# Side-chain replacements in a minibinder against a DUF4440 protein

The target was a DUF4440 domain-containing protein from Flavobacteriaceae.

Target sequence: MKKLIKILLPALVLTLFTSYSYSQRTDFSDRQAIIETTENFFIGDHTASIEHKKLSMHKKGAYRYIKRDGTYDEFIFDLDSAEADTRYKEEILSIEIYGKLALVRARLATNNGKAHYKLFTLHKADGKWKITTITWGSEIKL

Starting binder sequence: DPARHRLEFVENIALDEIEDFERKAAKDPAYAPKVEEMQQPLVEIQKLLADKEKPPTPEQVAEAMARFLAVLEAPL

Predicted complex (target, then binder):
């Protein structure tokens, strides 16, 4: 009994430690890939880079938002054209991961002391994280 | 038409930014010249959108955005 416990307890602790370490490394890798995908979108937006848009956006990715007149609009990205939008400095505020789904909340702030917040929905397919939805709320004063 | 849809999105950006600067100009007259300067690129966007016979090109959309941003980002 005591001899078996002395062998099995260290093996159990090692198994738990390696499982915990593997889980932490997997989440870290997904988190870093999600950050990279989202930052590629920011770069693509700032520089009108089709390459960075393709690295970040799903082919069916879209803005889904409420227009000024209160109506819903869905703007599916054309990944073969781009225009630069340099108004914002972006900051990722949070990343939530639910298996093959991720939610990223980012603040987009201007030099004029206002901001709006974008929610990015990302999905992992074929080992790659891609943005499928971008939506935002009203601008707020900072 | 995808390019027209994108230019409508650009018009919304321009209207939102002008509205913000109009609110600032009501409190600080130093912003009034900026509001006036923003009108020209907005009018150009609106002219492109009004032409039902000739849809905008992707290059015209990109130029319209760049011209608006150049005015927006210039110092007061």
């Amino acid at each position: 009994m005591k001899k078996l416990i002395k062998i099995l307890l260290p093996a159990l602790v090692l198994t738990l430690f390696t499982s915990y370490s593997y889980s932490q490394r997997t989440d870290f890798s997904d988190r870093q890939a999600i950050i990279e995908t989202t930052e590629n979108f920011f770069i693509g937006d700032h520089t009108a880079s089709i390459e960075h848009k393709k690295l970040s956006m799903h082919k069916k990715g879209a803005y889904r938002y409420i227009k000024r007149d209160g109506t819903y609009d869905e703007f599916i990205f054309d990944l073969d054209s781009a225009e630069a939008d340099t108004r914002y400095k972006e900051e990722i505020l949070s990343i939530e991961i639910y298996g093959k789904l991720a939610l990223v909340r980012a603040r987009l702030a201007t030099n004029n002391g206002k901001a709006h917040y974008k929610l990015f929905t990302l999905h992992k397919a074929d080992g790659k994280w891609k943005i499928t939805t971008i939506t935002w709320g009203s601008e707020i004063k900072l | 038409d995808p390019a027209r849809h994108r230019l409508e999105f650009v018009e919304n950006i321009a209207l939102d930014e002008i509205e913000d600067f109009e609110r600032k100009a009501a409190k600080d007259p130093a912003y009034a010249p900026k509001v006036e300067e923003m009108q020209q690129p907005l009018v150009e966007i609106q002219k492109l959108l009004a032409d039902k016979e000739k849809p905008p090109t992707p290059e015209q959309v990109a130029e319209a955005m760049a011209r608006f941003l150049a005015v927006l980002e210039a110092p007061l």

Every structure and outcome here came from computational prediction, and none was measured in an experiment.

Round 1. With F9M+F21H in place, the binder was predicted to bind far more weakly than the starting design, which remained the current lead. Both phenylalanines lay on the binder's first helix, F9 against the target's aromatic Y63, Y65 and W136, and F21 against the target's N112. The variant could not be placed reliably on the target, so its contacts were unknown and neither replacement could be singled out.

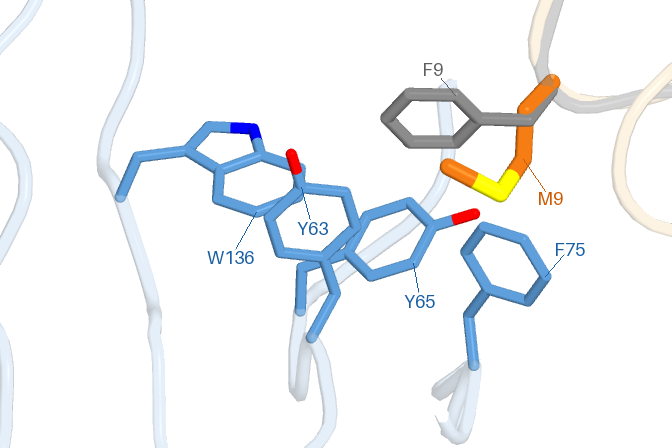
F9M, overlaid on the earlier design's pose, near target Y63, Y65, F75 and W136, with the old side chain gray, the new one orange and target residues blue. Only one of the repeated predictions is pictured each time, with dashes for its possible hydrogen bonds; only those that persist from model to model count as bonds in the text.

Round 2. For F21Y+L69V+E73Y, predicted binding strength fell far below that of the current lead. On the binder's third helix, L69 had rested against target D85 and R87, and E73 had hydrogen-bonded to target T86. Valine has a shorter reach than leucine, and the tyrosines added bulk at 73 and a hydroxyl at 21. No dependable pose emerged to show which change mattered.

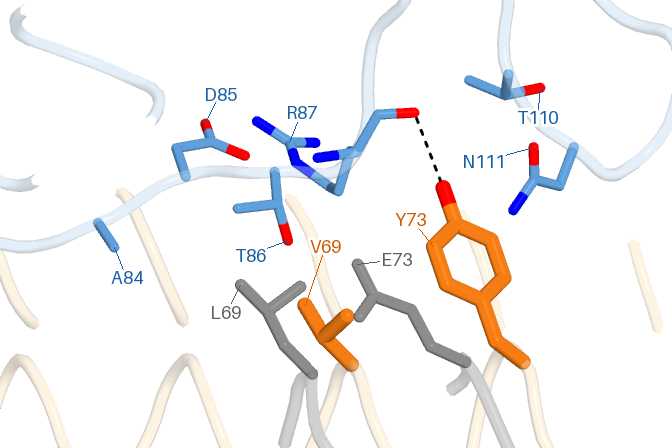
E73Y and L69V beside target D85, T86, R87 and N111.

Round 3. The computed effect of N12L+I13V+E17L on binding was strongly unfavorable. Binder N12 had touched target R68, I13 had touched target R87, and E17 had formed salt bridges with target R87 and K114. Leucine cannot pair with those positive charges, which was a plausible cost, although the variant's placement was too uncertain to check.

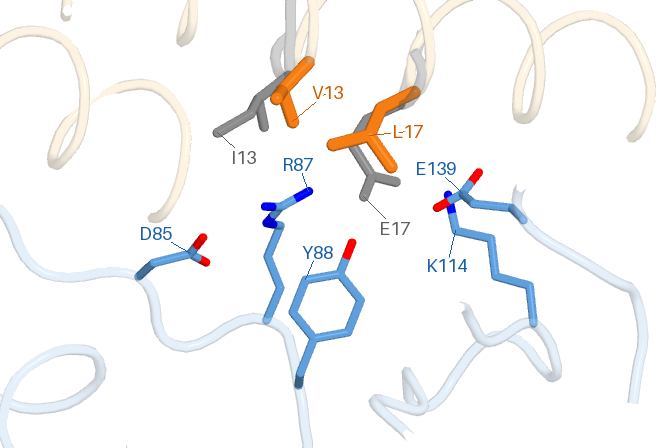
E17L and I13V, overlaid on the earlier design's pose, near target R87, K114 and E139.

Round 4. Following D16N+E73D, predicted binding was reduced, and the model gave no trustworthy pose. Binder D16 had formed a salt bridge with target R68. Asparagine has nearly the shape of aspartate but lacks its charge, so that pairing may have been missed. Shortening binder E73 could also have disturbed its hydrogen bond to target T86.

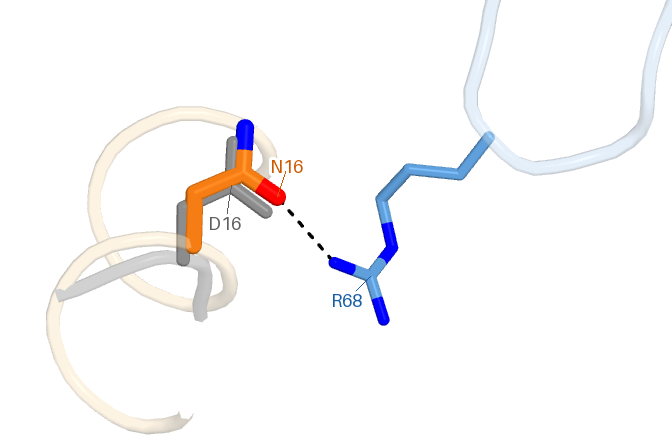
D16N beside target R68.

Round 5. Variant A62M+L72I had a modelled affinity far below the current lead's. On the third helix, the small A62 had sat against target E83, and L72 against target R87. Methionine needs much more room than alanine, while isoleucine branches next to the backbone and suits a helix less well than leucine. Crowding or poorer packing was conceivable, but there was no reliable complex to inspect.

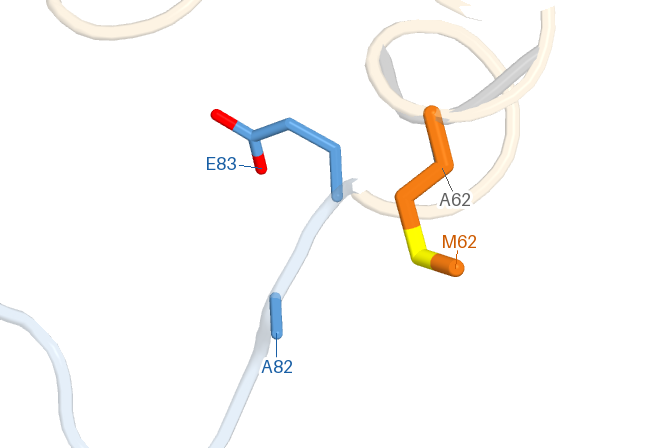
A62M, overlaid on the earlier design's pose, near target A82 and E83.

Round 6. With A62L+M65L+L72T in place, the binder was again expected to bind much more weakly, and its position was unresolved. Binder M65 had lain along target E83 and D85, acidic residues whose charges leucine could not complement. As in round 5, position 62 grew and L72 gave way to a residue branched near the backbone, so the two losses may have shared a cause.

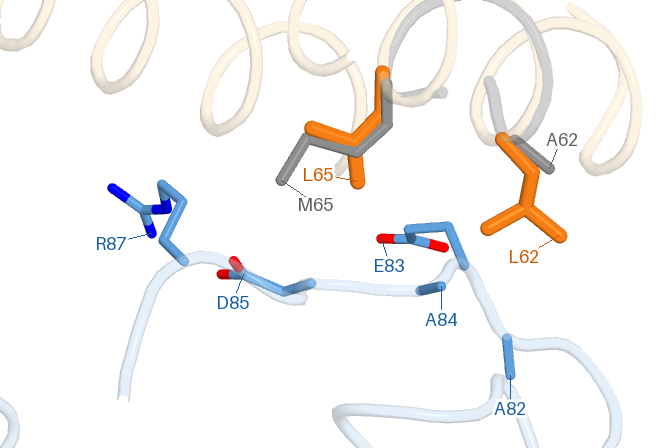
M65L and A62L near target E83, A84, D85 and R87.

Round 7. Predicted binding strength for K24L+E73D was higher, and this variant became the current lead. Binder K24 had hydrogen-bonded to the backbone of target N112, whereas L24 nestled against target K114 and I140. The binder's new D73 formed a salt bridge with target R87 in place of the old hydrogen bond to T86. The pose shifted too: binder N12 and D20 gained hydrogen bonds to the target's R68 backbone and S138, respectively, while binder E17 lost its bridge to R87. E73D had also been part of the loss in round 4, so its value could not be judged apart from its companions.

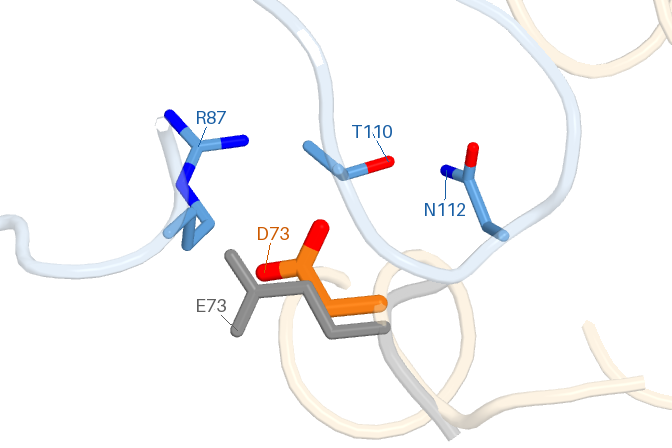
E73D, with the old binder overlaid on the new pose, near target R87, T110 and N112.

Round 8. The computed effect of E19D+F21N was unfavorable. The shorter binder D19 kept the salt bridge to target R68. Binder F21 had lain against target N112 and K114, but N21 offered only a hydrogen bond to K114, and binder E17 lost its salt bridge to that lysine. A small polar group may have been poor compensation for the ring's broad contact.

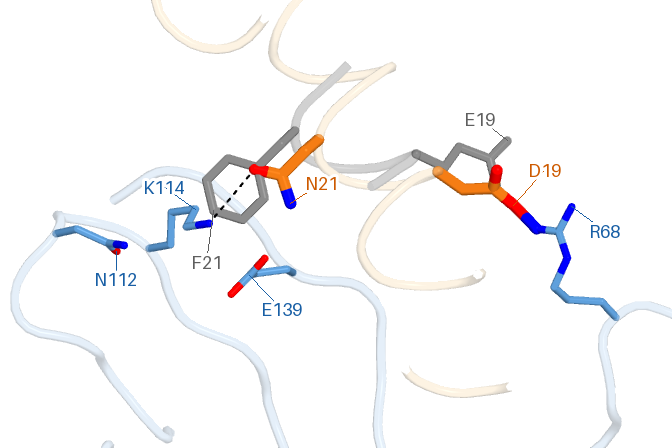
F21N and E19D with target R68, N112, K114 and E139.

Round 9. Following E17Q+D20N+P75L, predicted binding dropped sharply, with no credible pose. Binder E17 and D20 had both formed salt bridges with target K114, while P75, in a binder loop, had only grazed target N111. Turning both acids into amides largely preserved their shapes but removed their charges, suggesting that this lysine favored negative partners. A contribution from P75L could not be excluded.

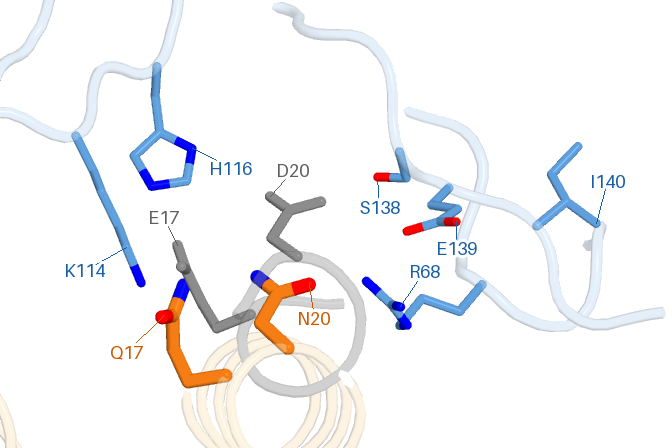
D20N and E17Q near target K114, H116, S138, E139 and I140.

Round 10. Variant N12E+M65K showed increased modelled affinity and took over as the current lead. Binder E12 kept the asparagine's contacts with target K67 and R68, including the backbone hydrogen bond, and also reached target Y65. Binder M65 had by now only brushed target E83, whereas K65 formed salt bridges with target E83 and D85. Each replacement brought an opposite charge to a charged patch, a likely reason for the gain. Elsewhere, binder I13 and D16 engaged target W136, and binder D73 lost its bridge to target R87.

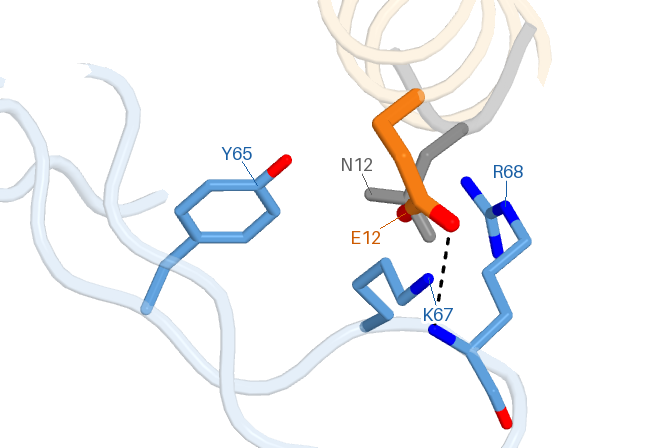
N12E beside target Y65, K67 and R68.

Round 11. With F9M+F21Y+L48R in place, the binder was predicted to bind far less well. Binder M9 touched the same target residues as F9 had: Y63, Y65, F75 and W136. Binder Y21 stayed against target K114 and hydrogen-bonded to target N112, while position 48, on the second helix, had no lasting target contact before or after. Binder E12 lost target Y65, and I13 and D16 lost target W136, but these changes did not clearly explain so large a drop.

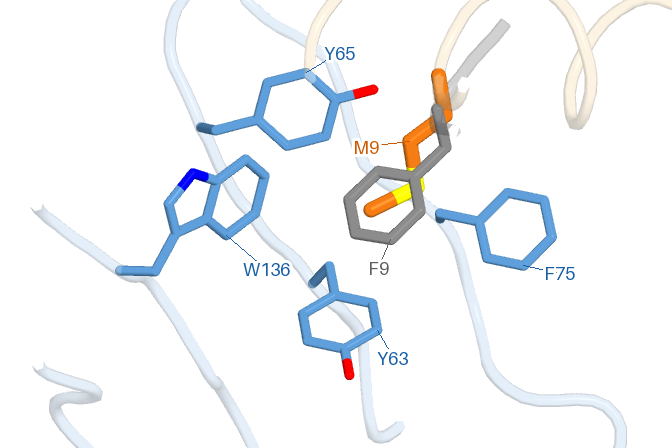
F9M among target Y63, Y65, F75 and W136.

Round 12. Predicted binding strength for F9M+E37K+D73L exceeded that of the current lead, which it replaced. Binder M9 kept target Y63, Y65 and F75 but let go of W136. Position 37, on the second helix, made no consistent target contact with either side chain. Binder D73, lately hydrogen-bonded to target N111, became a leucine resting on target R87. The pose shifted, and binder E17 regained its salt bridge to R87. The contacts listed as lost in round 11 disappeared here too, so neither their loss nor F9M necessarily ruled out a gain.

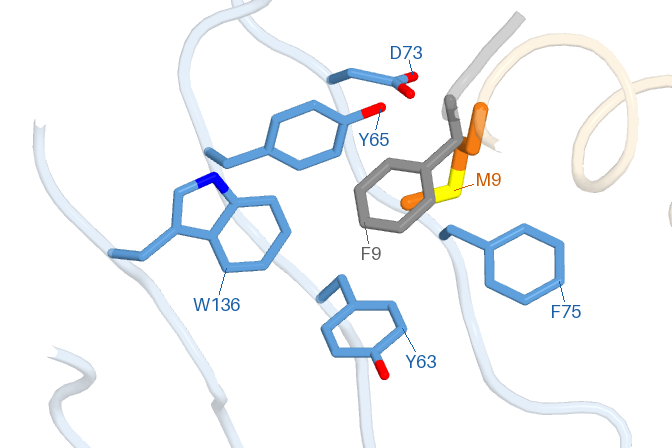
F9M near target Y63, Y65, D73, F75 and W136.

Round 13. The computed effect of K65F+L73F was strongly unfavorable. Binder F65 touched target A84 and gave up the lysine's salt bridges to target E83 and D85, while binder L69 also lost contact with D85. Binder F73 remained against target R87 and added T86. Removing the positive charge from the acidic loop seemed the likelier cause, consistent with round 10, though it was not tested alone.

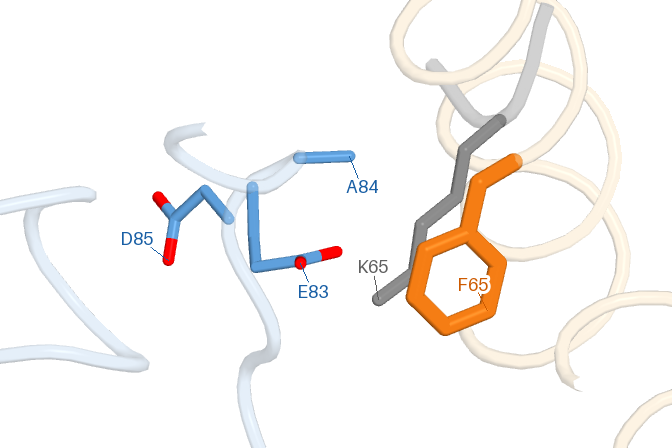
K65F beside target E83, A84 and D85.

Round 14. Following F21Y+P58A, predicted binding was weaker. Binder Y21 made fuller contact with target N112 than F21 had, but A58, on the third helix, only skimmed target S81, where proline had fitted closely. Binder L73 also moved from target R87 to T86. Looser packing along the third helix may have outweighed the tyrosine's extra contact, although F21Y had also featured in the losses of rounds 2 and 11.

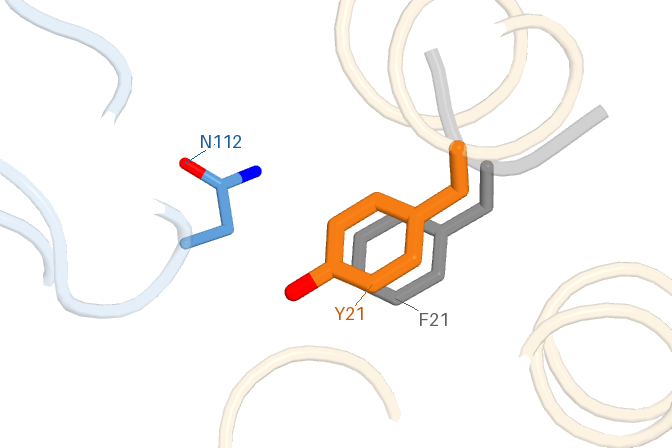
F21Y beside target N112.

Round 15. Variant P2S+E17L had a modelled affinity far below the current lead's and could not be positioned with confidence. Binder P2 had made only glancing contact with target F75, whereas E17 had held a salt bridge to target R87. As in round 3, a leucine at 17 accompanied a large loss, pointing to the missing acid as the more probable cause.

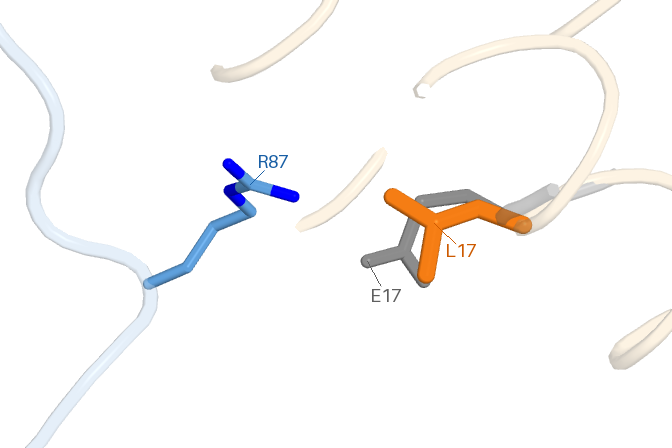
E17L, overlaid on the earlier design's pose, near target R87.

Round 16. With R6Y+E17R+L73V in place, the binder was expected to bind far more weakly. Binder R6 had lain against target F75 and formed a salt bridge with target E83, which tyrosine could not do. E17R put a positive charge where the binder had faced target R87, and L73V shortened another contact with that arginine. Repulsion was a reasonable suspicion, but no reliable pose was available to support it.

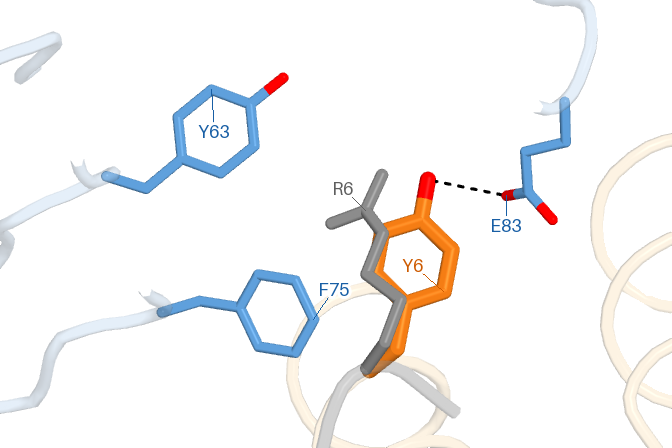
R6Y near target Y63, F75 and E83.

Round 17. Predicted binding strength for H5S+K65E was far lower than for the current lead, and the binding arrangement was uncertain. Binder H5 had hydrogen-bonded to the target's D73 and leaned on target F75, contacts that the small serine might not reach. K65E reversed the charge facing target E83 and D85, probably turning attraction into repulsion.

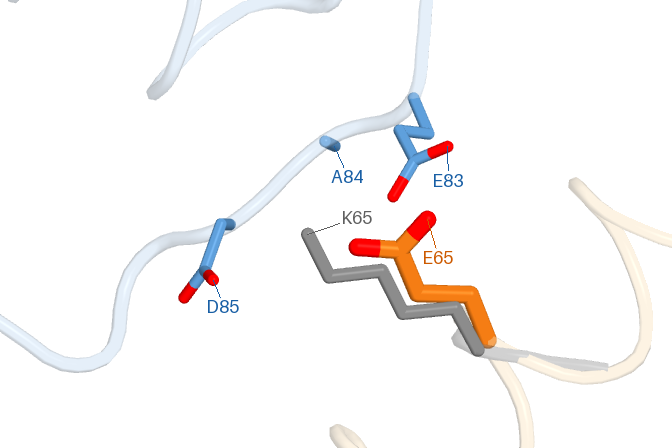
K65E, overlaid on the earlier design's pose, near target E83, A84 and D85.

The best design overall came from round 12 and differed from the start by F9M+N12E+K24L+E37K+M65K+E73L. It had a confidently modelled interface and was predicted to bind far better than the starting design.

Final binder sequence: DPARHRLEMVEEIALDEIEDFERLAAKDPAYAPKVEKMQQPLVEIQKLLADKEKPPTPEQVAEAKARFLAVLLAPL

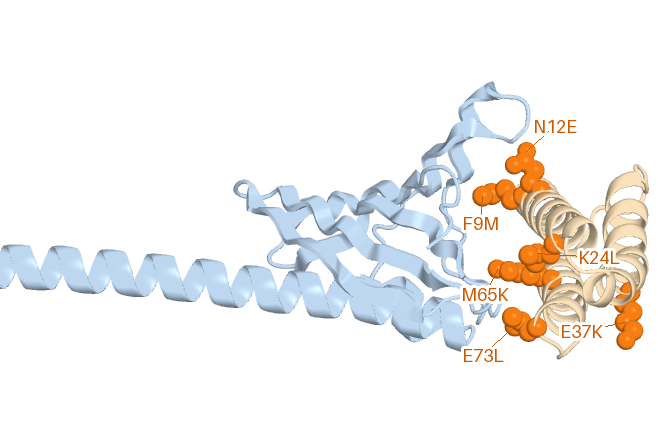
The whole final complex, with the target pale blue, the binder pale orange and side chains that differ from the start shown as orange spheres.

Because replacements always came in groups, the preferences of single positions remained inferences. On the first helix, the predictions favored acids facing the target's basic residues: binder E12, D16 and E19 around target R68, E17 at R87, and D20 at K114. They also favored a nonpolar side chain at binder position 9, phenylalanine or methionine, against target Y63, Y65 and F75. Binder H5 and R6 combined contact with F75 and polar bonds to target D73 and E83, respectively.

On the third helix, the predictions favored lysine at binder position 65, facing target E83 and D85. Beside it they favored keeping the compact P58 and A62 against target S81 and E83, with leucines at 69, 72 and 73 against target R87, whose long side chain offers nonpolar surface as well as charge.

The changes to avoid, on these predictions, were neutralizing the binder's acids at 16, 17 or 20, reversing the charge at 17 or 65, putting an aromatic ring at 65, enlarging A62, and swapping the third helix's interface leucines for valine, isoleucine or threonine. Every variant that replaced binder F21 also fared worse, so that ring was best left in place despite its faint final contact.